User: An arginine on a loop of my target meets several residues of a nanobody at once. The target is a DUF3757 domain-containing protein from Trinickia.

Target sequence: MPNLNRYVRAVSLLCVIAVGHAEATTLTGIFSGQGRPCWGRLRLTSKTIEWTTPYSACKATAYDVVEQDLKSKAPIASYRLKQRNSACRFPYISVKFDPAYPDYWQLVGYASKKAFEQRKEDGPEQQDQRLECSARKLE

Starting nanobody: EVKLVESGGGLVQPGGSLRLSCAASGSTSSIRLMGWYRQTPGKQRDLVADILTARFIFYGDSVKGRFTISRDNTKNTVYLQMNSLKPEDTAVYYCYGDSWRAVEYWGQGTQVTVSS

The predicted pose of the binder on its target:
Amino acid sequence: MPNLNRYVRAVSLLCVIAVGHAEATTLTGIFSGQGRPCWGRLRLTSKTIEWTTPYSACKATAYDVVEQDLKSKAPIASYRLKQRNSACRFPYISVKFDPAYPDYWQLVGYASKKAFEQRKEDGPEQQDQRLECSARKLE
Amino acid sequence: EVKLVESGGGLVQPGGSLRLSCAASGSTSSIRLMGWYRQTPGKQRDLVADILTARFIFYGDSVKGRFTISRDNTKNTVYLQMNSLKPEDTAVYYCYGDSWRAVEYWGQGTQVTVSS
């Protein structure tokens, strides 16, 4: 009878390539909003953030990083915008990834500092104070 | 499945008012944006107004200041109050809804005619 041990041990248990690349300390990219309420782009560089939607147009401005965890399975970064033009409704913006939805990032614009502080609450009052968008990361 | 049903269209004189309603039924928890488009024969549908929340409302330039969109989430209904109506507002008005995944839902349309 054929032996169950016919398989030669596969040579490649690959070397875990130790990607000695530290996680980037800065998230960058261009995020394209999906669906009518989110048409537009968020452009994030190491120095500026810019975000246009049907409801708000934030011109490029410097930011402070107020929350960041880029090494977990669900990366997140949150920004306080330093200079806002009058059409920009979001003093705070989060960029998040949910591994349950791997084709999309989540962009969240918070209408105030208080709305950002309450970001982990998800009742109707909190939802009224923020814009949430699914987006594809282009770069 | 989501179903959108419009009501409130009709014939009105210039300067008059109408109120459109759109009730959503079915799997309505997937709908985040609701709004109104309008279409005249031979043209593409134009965005009139949409609403995510009372805080996030958009109006097309031609209706800003004359039309008001509002939403009652307990009834899953969106309203369009149309004041100071002009002959150029004559169109079929369509309710629409949009989901998180960019799935669009459309109503059957209701005719609005503004004629002296």
């Amino acid at each position: 009878m054929p032996n169950l041990n016919r398989y030669v041990r596969a040579v490649s248990l690959l070397c875990v390539i130790a990607v000695g690349h530290a996680e980037a300390t800065t998230l960058t990219g261009i995020f394209s909003g999906q669906g009518r309420p989110c048409w537009g782009r968020l452009r994030l560089t190491s120095k500026t953030i810019e975000w246009t939607t049907p409801y708000s147009a934030c011109k490029a401005t410097a930011y402070d990083v107020v929350e960041q965890d880029l090494k977990s399975k669900a990366p997140i970064a949150s920004y306080r915008l330093k200079q806002r033009n009058s059409a920009c409704r979001f003093p705070y913006i989060s960029v998040k990834f949910d591994p349950a939805y791997p084709d999309y990032w989540q962009l969240v614009g918070y209408a105030s500092k208080k709305a950002f502080e309450q970001r982990k609450e998800d009742g109707p009052e909190q939802q009224d104070q923020r814009l949430e968008c699914s987006a594809r990361k282009l770069e | 499945e989501v179903k959108l049903v419009e009501s409130g269209g009709g014939l009105v004189q210039p300067g008059g008012s109408l109120r459109l309603s759109c009730a959503a039924s079915g799997s309505t928890s997937s709908i985040r944006l609701m709004g109104w488009y309008r279409q005249t024969p031979g043209k593409q549908r134009d965005l009139v107004a949409d609403i995510l929340t009372a805080r996030f409302i958009f109006y097309g330039d031609s209706v800003k200041g004359r039309f008001t969109i509002s939403r009652d989430n307990t009834k899953n209904t969106v309203y369009l109050q149309m004041n100071s109506l002009k002959p150029e507002d004559t169109a079929v008005y369509y309710c629409y809804g949009d989901s998180w995944r960019a799935v669009e839902y459309w109503g059957q349309g209701t005719q609005v005619t503004v004629s002296s």

How do the two fit together?

Expert: All structures and outcomes here are computed predictions rather than measurements, and real binding may differ. Numbering is sequential along each chain, with no antibody scheme.

That arginine, target Arg36, forms a salt bridge with binder Asp50 and hydrogen bonds with binder Tyr37 and Asp98. The nanobody's CDR2 loop also reaches target Tyr55, Arg89, Phe90 and the stretch from Asp128 to Leu131. Each variant is compared with the parent, meaning the best design so far.

User: Binder Ala54, in CDR2, only grazes target Asp128. What does Ala54 to Glu do?

Expert: The change is predicted to be tolerated, without a gain, so the parent stays. Glutamate also just brushes Asp128, probably too lightly for their like charges to matter.

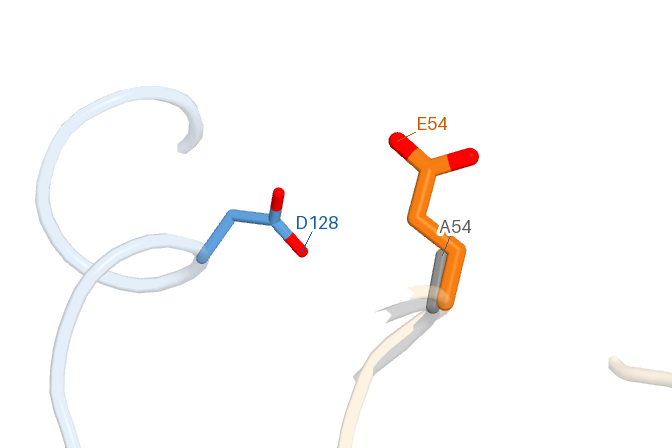
Ala54 to Glu beside target Asp128, with the old side chain gray, the new one orange and the target blue. Throughout, dashed lines are the polar contacts of just the one model drawn; the discussion ignores those that don't recur across predictions.

User: Binder Phe58, also in CDR2, has only faint contact with target Pro54 and Tyr55. What about Phe58 to Leu?

Expert: This variant ranks higher and becomes the parent. Leucine settles against both residues, suggesting that its branched shape fits better than a flat ring. Elsewhere, binder Arg32 gains a hydrogen bond to the backbone of target Glu132, while target Arg36 loses its contact with binder Leu33 and its salt bridge with Asp50.

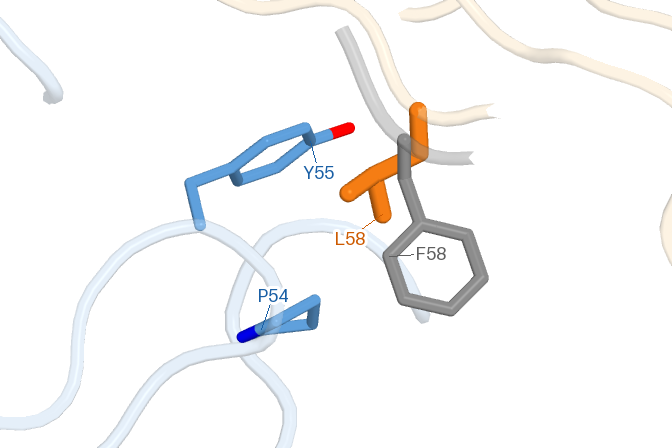
Phe58 to Leu, with target Pro54 and Tyr55.

User: Binder Phe56 sits among target Tyr55, Arg89, Phe90, Arg130 and Leu131. How does Phe56 to Leu fare?

Expert: Predicted binding is weaker. Leucine no longer reaches Phe90 or Arg130, and the hydrogen bond from binder Arg32 disappears. The larger ring is probably needed to fill this space.

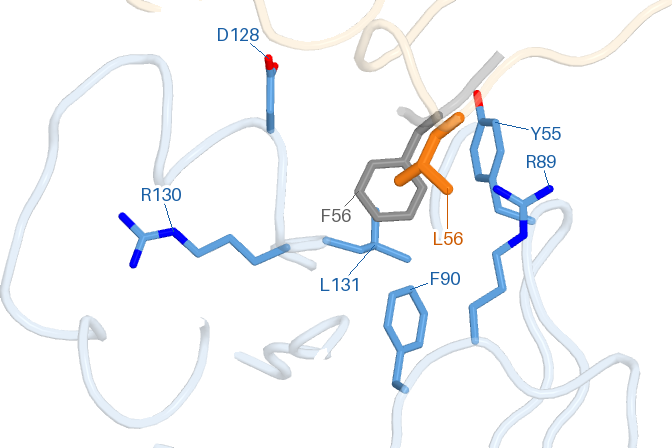
Phe56 to Leu among target Tyr55, Arg89, Phe90, Arg130 and Leu131.

User: Binder Arg55 bonds through its backbone to target Arg89, with their positive charges close together. It also rests against target Ala111 and Gln129, hydrogen bonding to the latter. What happens with Arg55 to Glu?

Expert: The variant ranks about level and is not kept. Only the backbone bond remains, so relief from charge repulsion may be offset by the lost contacts.

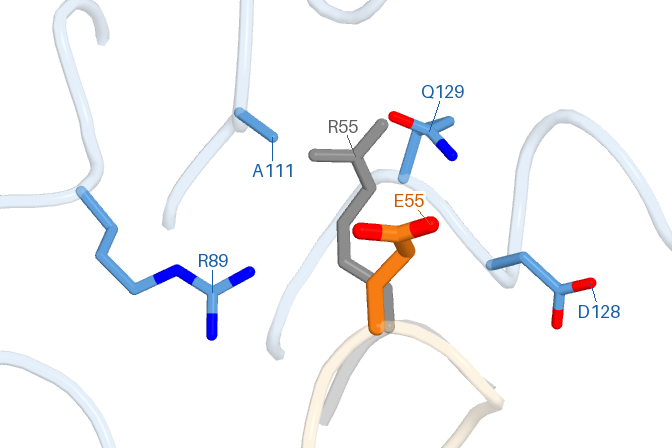
Arg55 to Glu, with target Arg89, Ala111, Asp128 and Gln129.

User: In the parent, binder Asp50 in CDR2 hydrogen bonds to target Tyr55. What about Asp50 to Ser?

Expert: Predicted affinity is essentially unchanged, and Asp50 stays. Serine hardly reaches Tyr55, and binder Tyr37 and Asp98 lose their bonds to target Arg36. Binder Arg55 is no longer close in charge to target Arg89, but the contacts do not clearly explain why the losses cost so little.

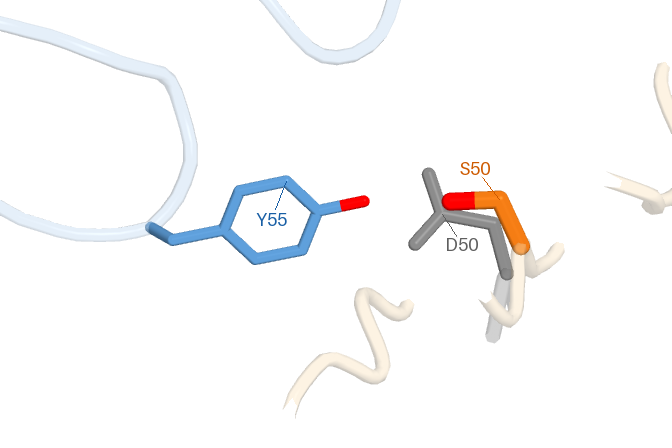
Asp50 to Ser beside target Tyr55.

User: In CDR3, binder Glu104 skims target Arg36. What is the effect of Glu104 to Ile?

Expert: The modelled interaction gets weaker. Isoleucine finds no consistent contact with the target. The glutamate may attract Arg36 even with little direct contact, since charges act over a distance.

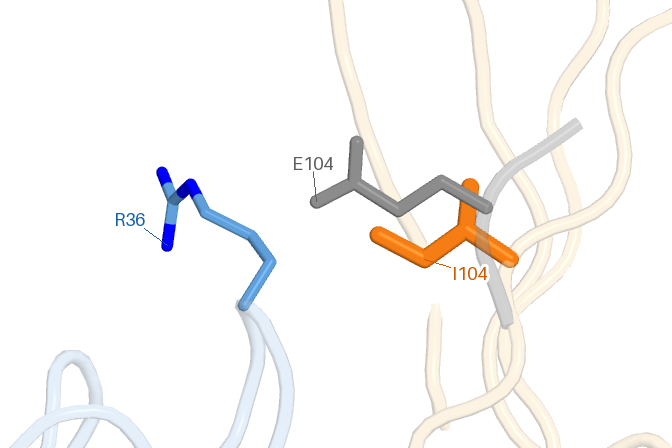
Glu104 to Ile, with target Arg36.

User: Binder Arg32, in CDR1, hydrogen bonds to the backbone of target Glu132. How does Arg32 to Tyr compare?

Expert: It ranks lower. Tyrosine keeps that bond and adds packing against target Pro37 and Glu132, so the contacts alone do not explain the drop. Losing a positive charge near the acidic Glu132 is one possible cause.

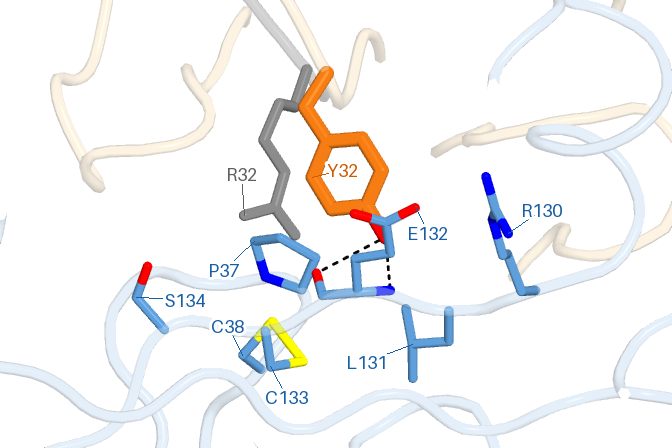
Arg32 to Tyr, with target Pro37 and Arg130 through Ser134.

User: Binder Leu58 lies against target Pro54 and Tyr55. What follows from Leu58 to Ser?

Expert: Predicted affinity falls. Serine loses Pro54 and scarcely meets Tyr55, and is probably too small and polar to cover these two rings.

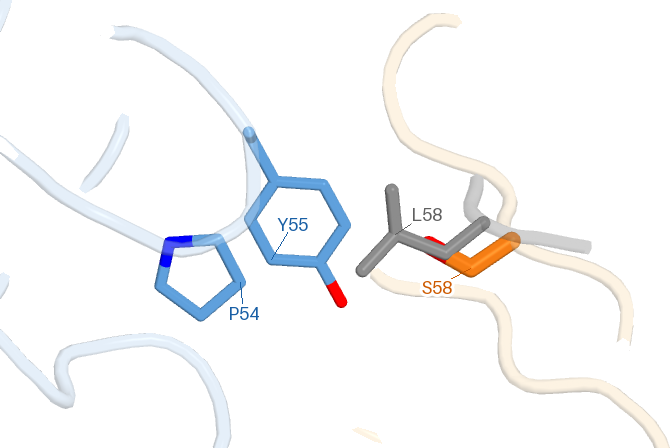
Leu58 to Ser, with target Pro54 and Tyr55.

User: Binder Tyr96, in CDR3, leans on target Arg36. And Tyr96 to Val?

Expert: There is no real difference in rank, so Tyr96 is retained. Valine still contacts Arg36. Binder Asp98 loses its hold on target Arg36 and Pro37, while binder Arg32, Leu33 and Asp50 gain contacts on that loop, which may balance things out.

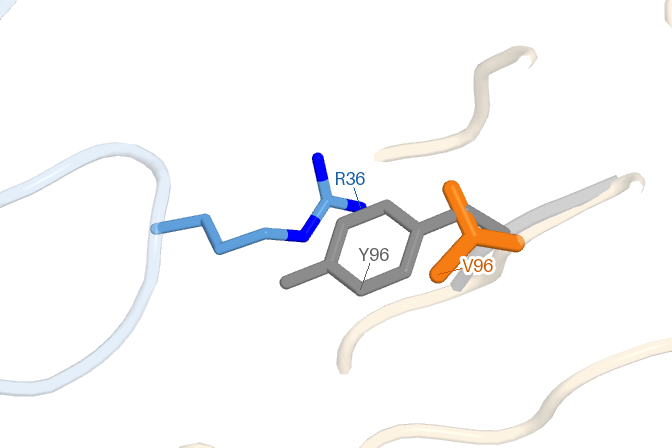
Tyr96 to Val beside target Arg36.

User: Back at the binder leucine that covers target Pro54 and Tyr55, what does Leu58 to Ala do?

Expert: The change is predicted to be damaging. Alanine touches Tyr55 but not Pro54, which suggests that a nonpolar side chain also needs enough reach here.

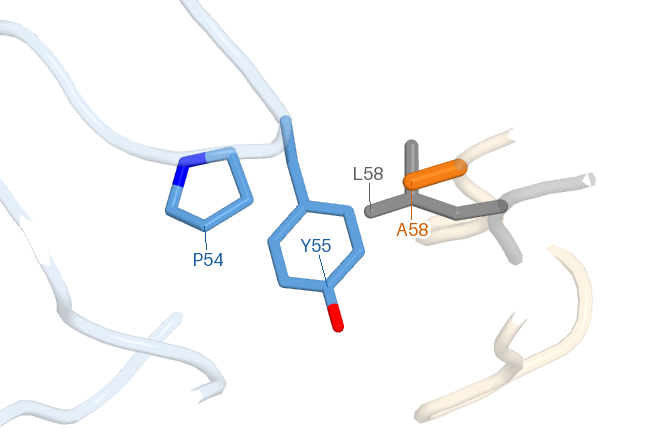
Leu58 to Ala, with target Pro54 and Tyr55.

User: What about Asp50 to Arg, replacing the binder side chain that hydrogen bonds to target Tyr55?

Expert: This variant ranks far lower. The nanobody cannot be placed reliably on the target, so there are no new contacts to interpret. Since serine is tolerated, the likely problem is added bulk and positive charge near target Arg36, more than loss of the acid.

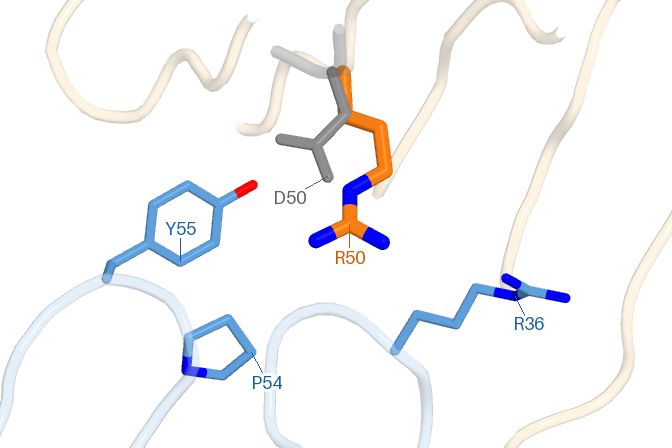
Asp50 to Arg, with target Arg36, Pro54 and Tyr55.

User: How does Leu58 to Met fare, where the binder's leucine meets target Pro54 and Tyr55?

Expert: Predicted binding is weaker than the parent's. Methionine keeps Pro54 but loses Tyr55. Of the side chains tried here, only leucine sits firmly on both, so shape seems to matter beyond hydrophobicity.

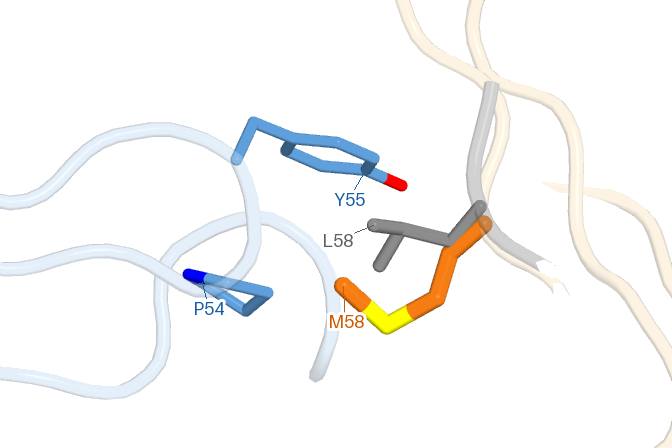
Leu58 to Met, with target Pro54 and Tyr55.

User: Binder Arg55 still contacts target Arg89, Ala111 and Gln129. What does Arg55 to Pro give?

Expert: A variant that ranks lower. Like glutamate, proline keeps only the backbone bond to Arg89. It may fare worse because its ring restricts the CDR2 backbone, or because it offers no negative charge to complement Arg89.

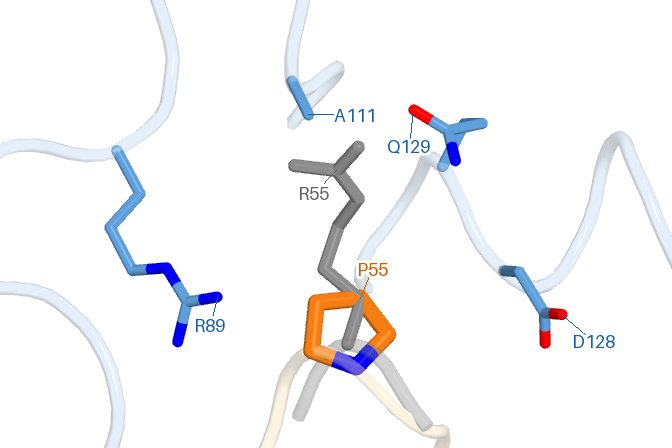
Arg55 to Pro, with target Arg89, Ala111, Asp128 and Gln129.

User: Binder Leu33, in CDR1, rests on target Pro37. What about Leu33 to Ile?

Expert: Here predicted affinity falls. Isoleucine keeps Pro37 and adds target Tyr55, but neighbouring binder Arg32 loses its bond to target Glu132. Branching closer to the backbone may shift the loop.

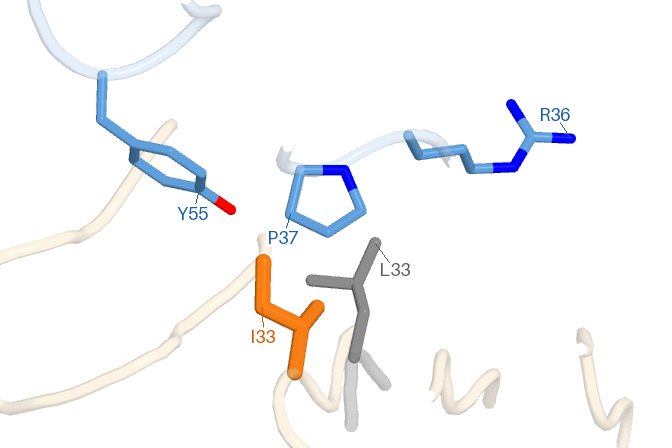
Leu33 to Ile, with target Arg36, Pro37 and Tyr55.

User: And Arg55 to Ser, at the binder arginine that touches target Arg89, Ala111 and Gln129?

Expert: The modelled interaction gets stronger, and Ser55 joins Leu58 in the parent. Serine keeps the backbone bond to Arg89 and tucks against target Asp128, hydrogen bonding to both its backbone and its side chain. Glutamate and proline also remove the positive charge, so these new bonds are the likelier source of the gain.

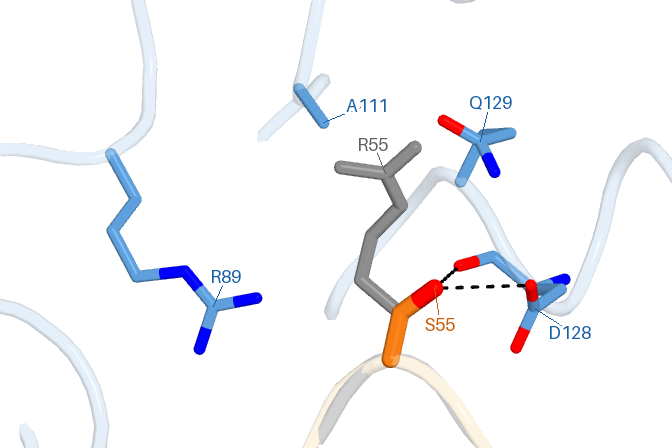
Arg55 to Ser, with target Arg89, Ala111, Asp128 and Gln129.

User: Binder Asp98, in CDR3, bonds to the backbone of target Arg36 and contacts Pro37. What does Asp98 to Glu do?

Expert: Predicted affinity rises sharply, and the change is carried forward. Glutamate keeps the backbone bond and lies along target Gly35 and Arg36 instead of Pro37. The charge is the same, so the extra methylene probably lets the acid fit this loop more comfortably.

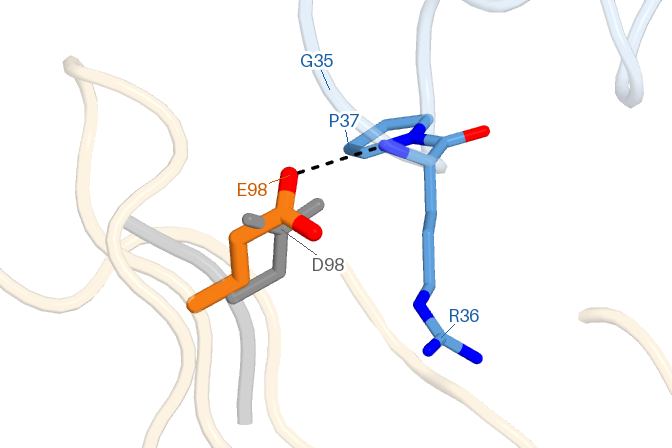
Asp98 to Glu, with target Gly35, Arg36 and Pro37.

User: Which design is best overall?

Expert: The one combining Phe58 to Leu, Arg55 to Ser and Asp98 to Glu. It ranks far higher than the start, and its interface is predicted with confidence.

Final sequence: EVKLVESGGGLVQPGGSLRLSCAASGSTSSIRLMGWYRQTPGKQRDLVADILTASFILYGDSVKGRFTISRDNTKNTVYLQMNSLKPEDTAVYYCYGESWRAVEYWGQGTQVTVSS

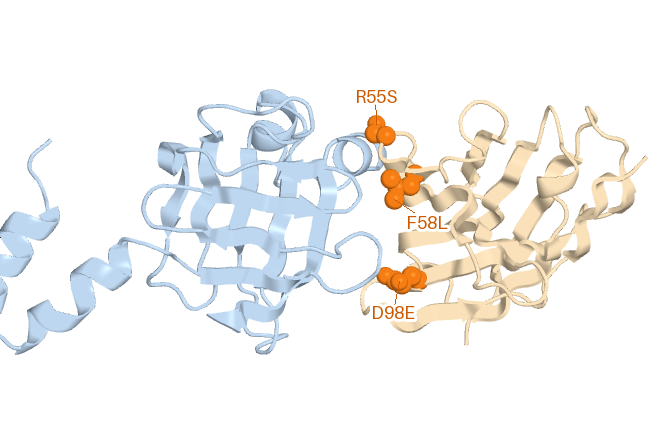
The whole final complex, with the target pale blue, the binder pale orange and the side chains that differ from the start as orange spheres.

User: What does this target want from a binder?

Expert: The predictions favor acids and tyrosines around target Arg36. In the final design, binder Glu98 bonds to its backbone, Glu104 forms a salt bridge with it, and Tyr37 and Tyr96 add hydrogen bonds, although valine is tolerated at 96 in an earlier parent.

In CDR2, they favor a large aromatic at 56 to reach target Phe90 and Arg130, leucine at 58 to span target Pro54 and Tyr55, and a small hydrogen-bonding serine at 55 to engage target Asp128 alongside binder Thr53. In CDR1, they prefer Arg32 and Leu33, with both on target Pro37 and the arginine bonded to target Glu132.

They argue most strongly against arginine at binder position 50, and also against proline at 55, leucine at 56, isoleucine at 33 or 104, and tyrosine at 32. Extra contacts alone do not ensure stronger predicted binding, while small differences in side-chain length and shape can matter greatly.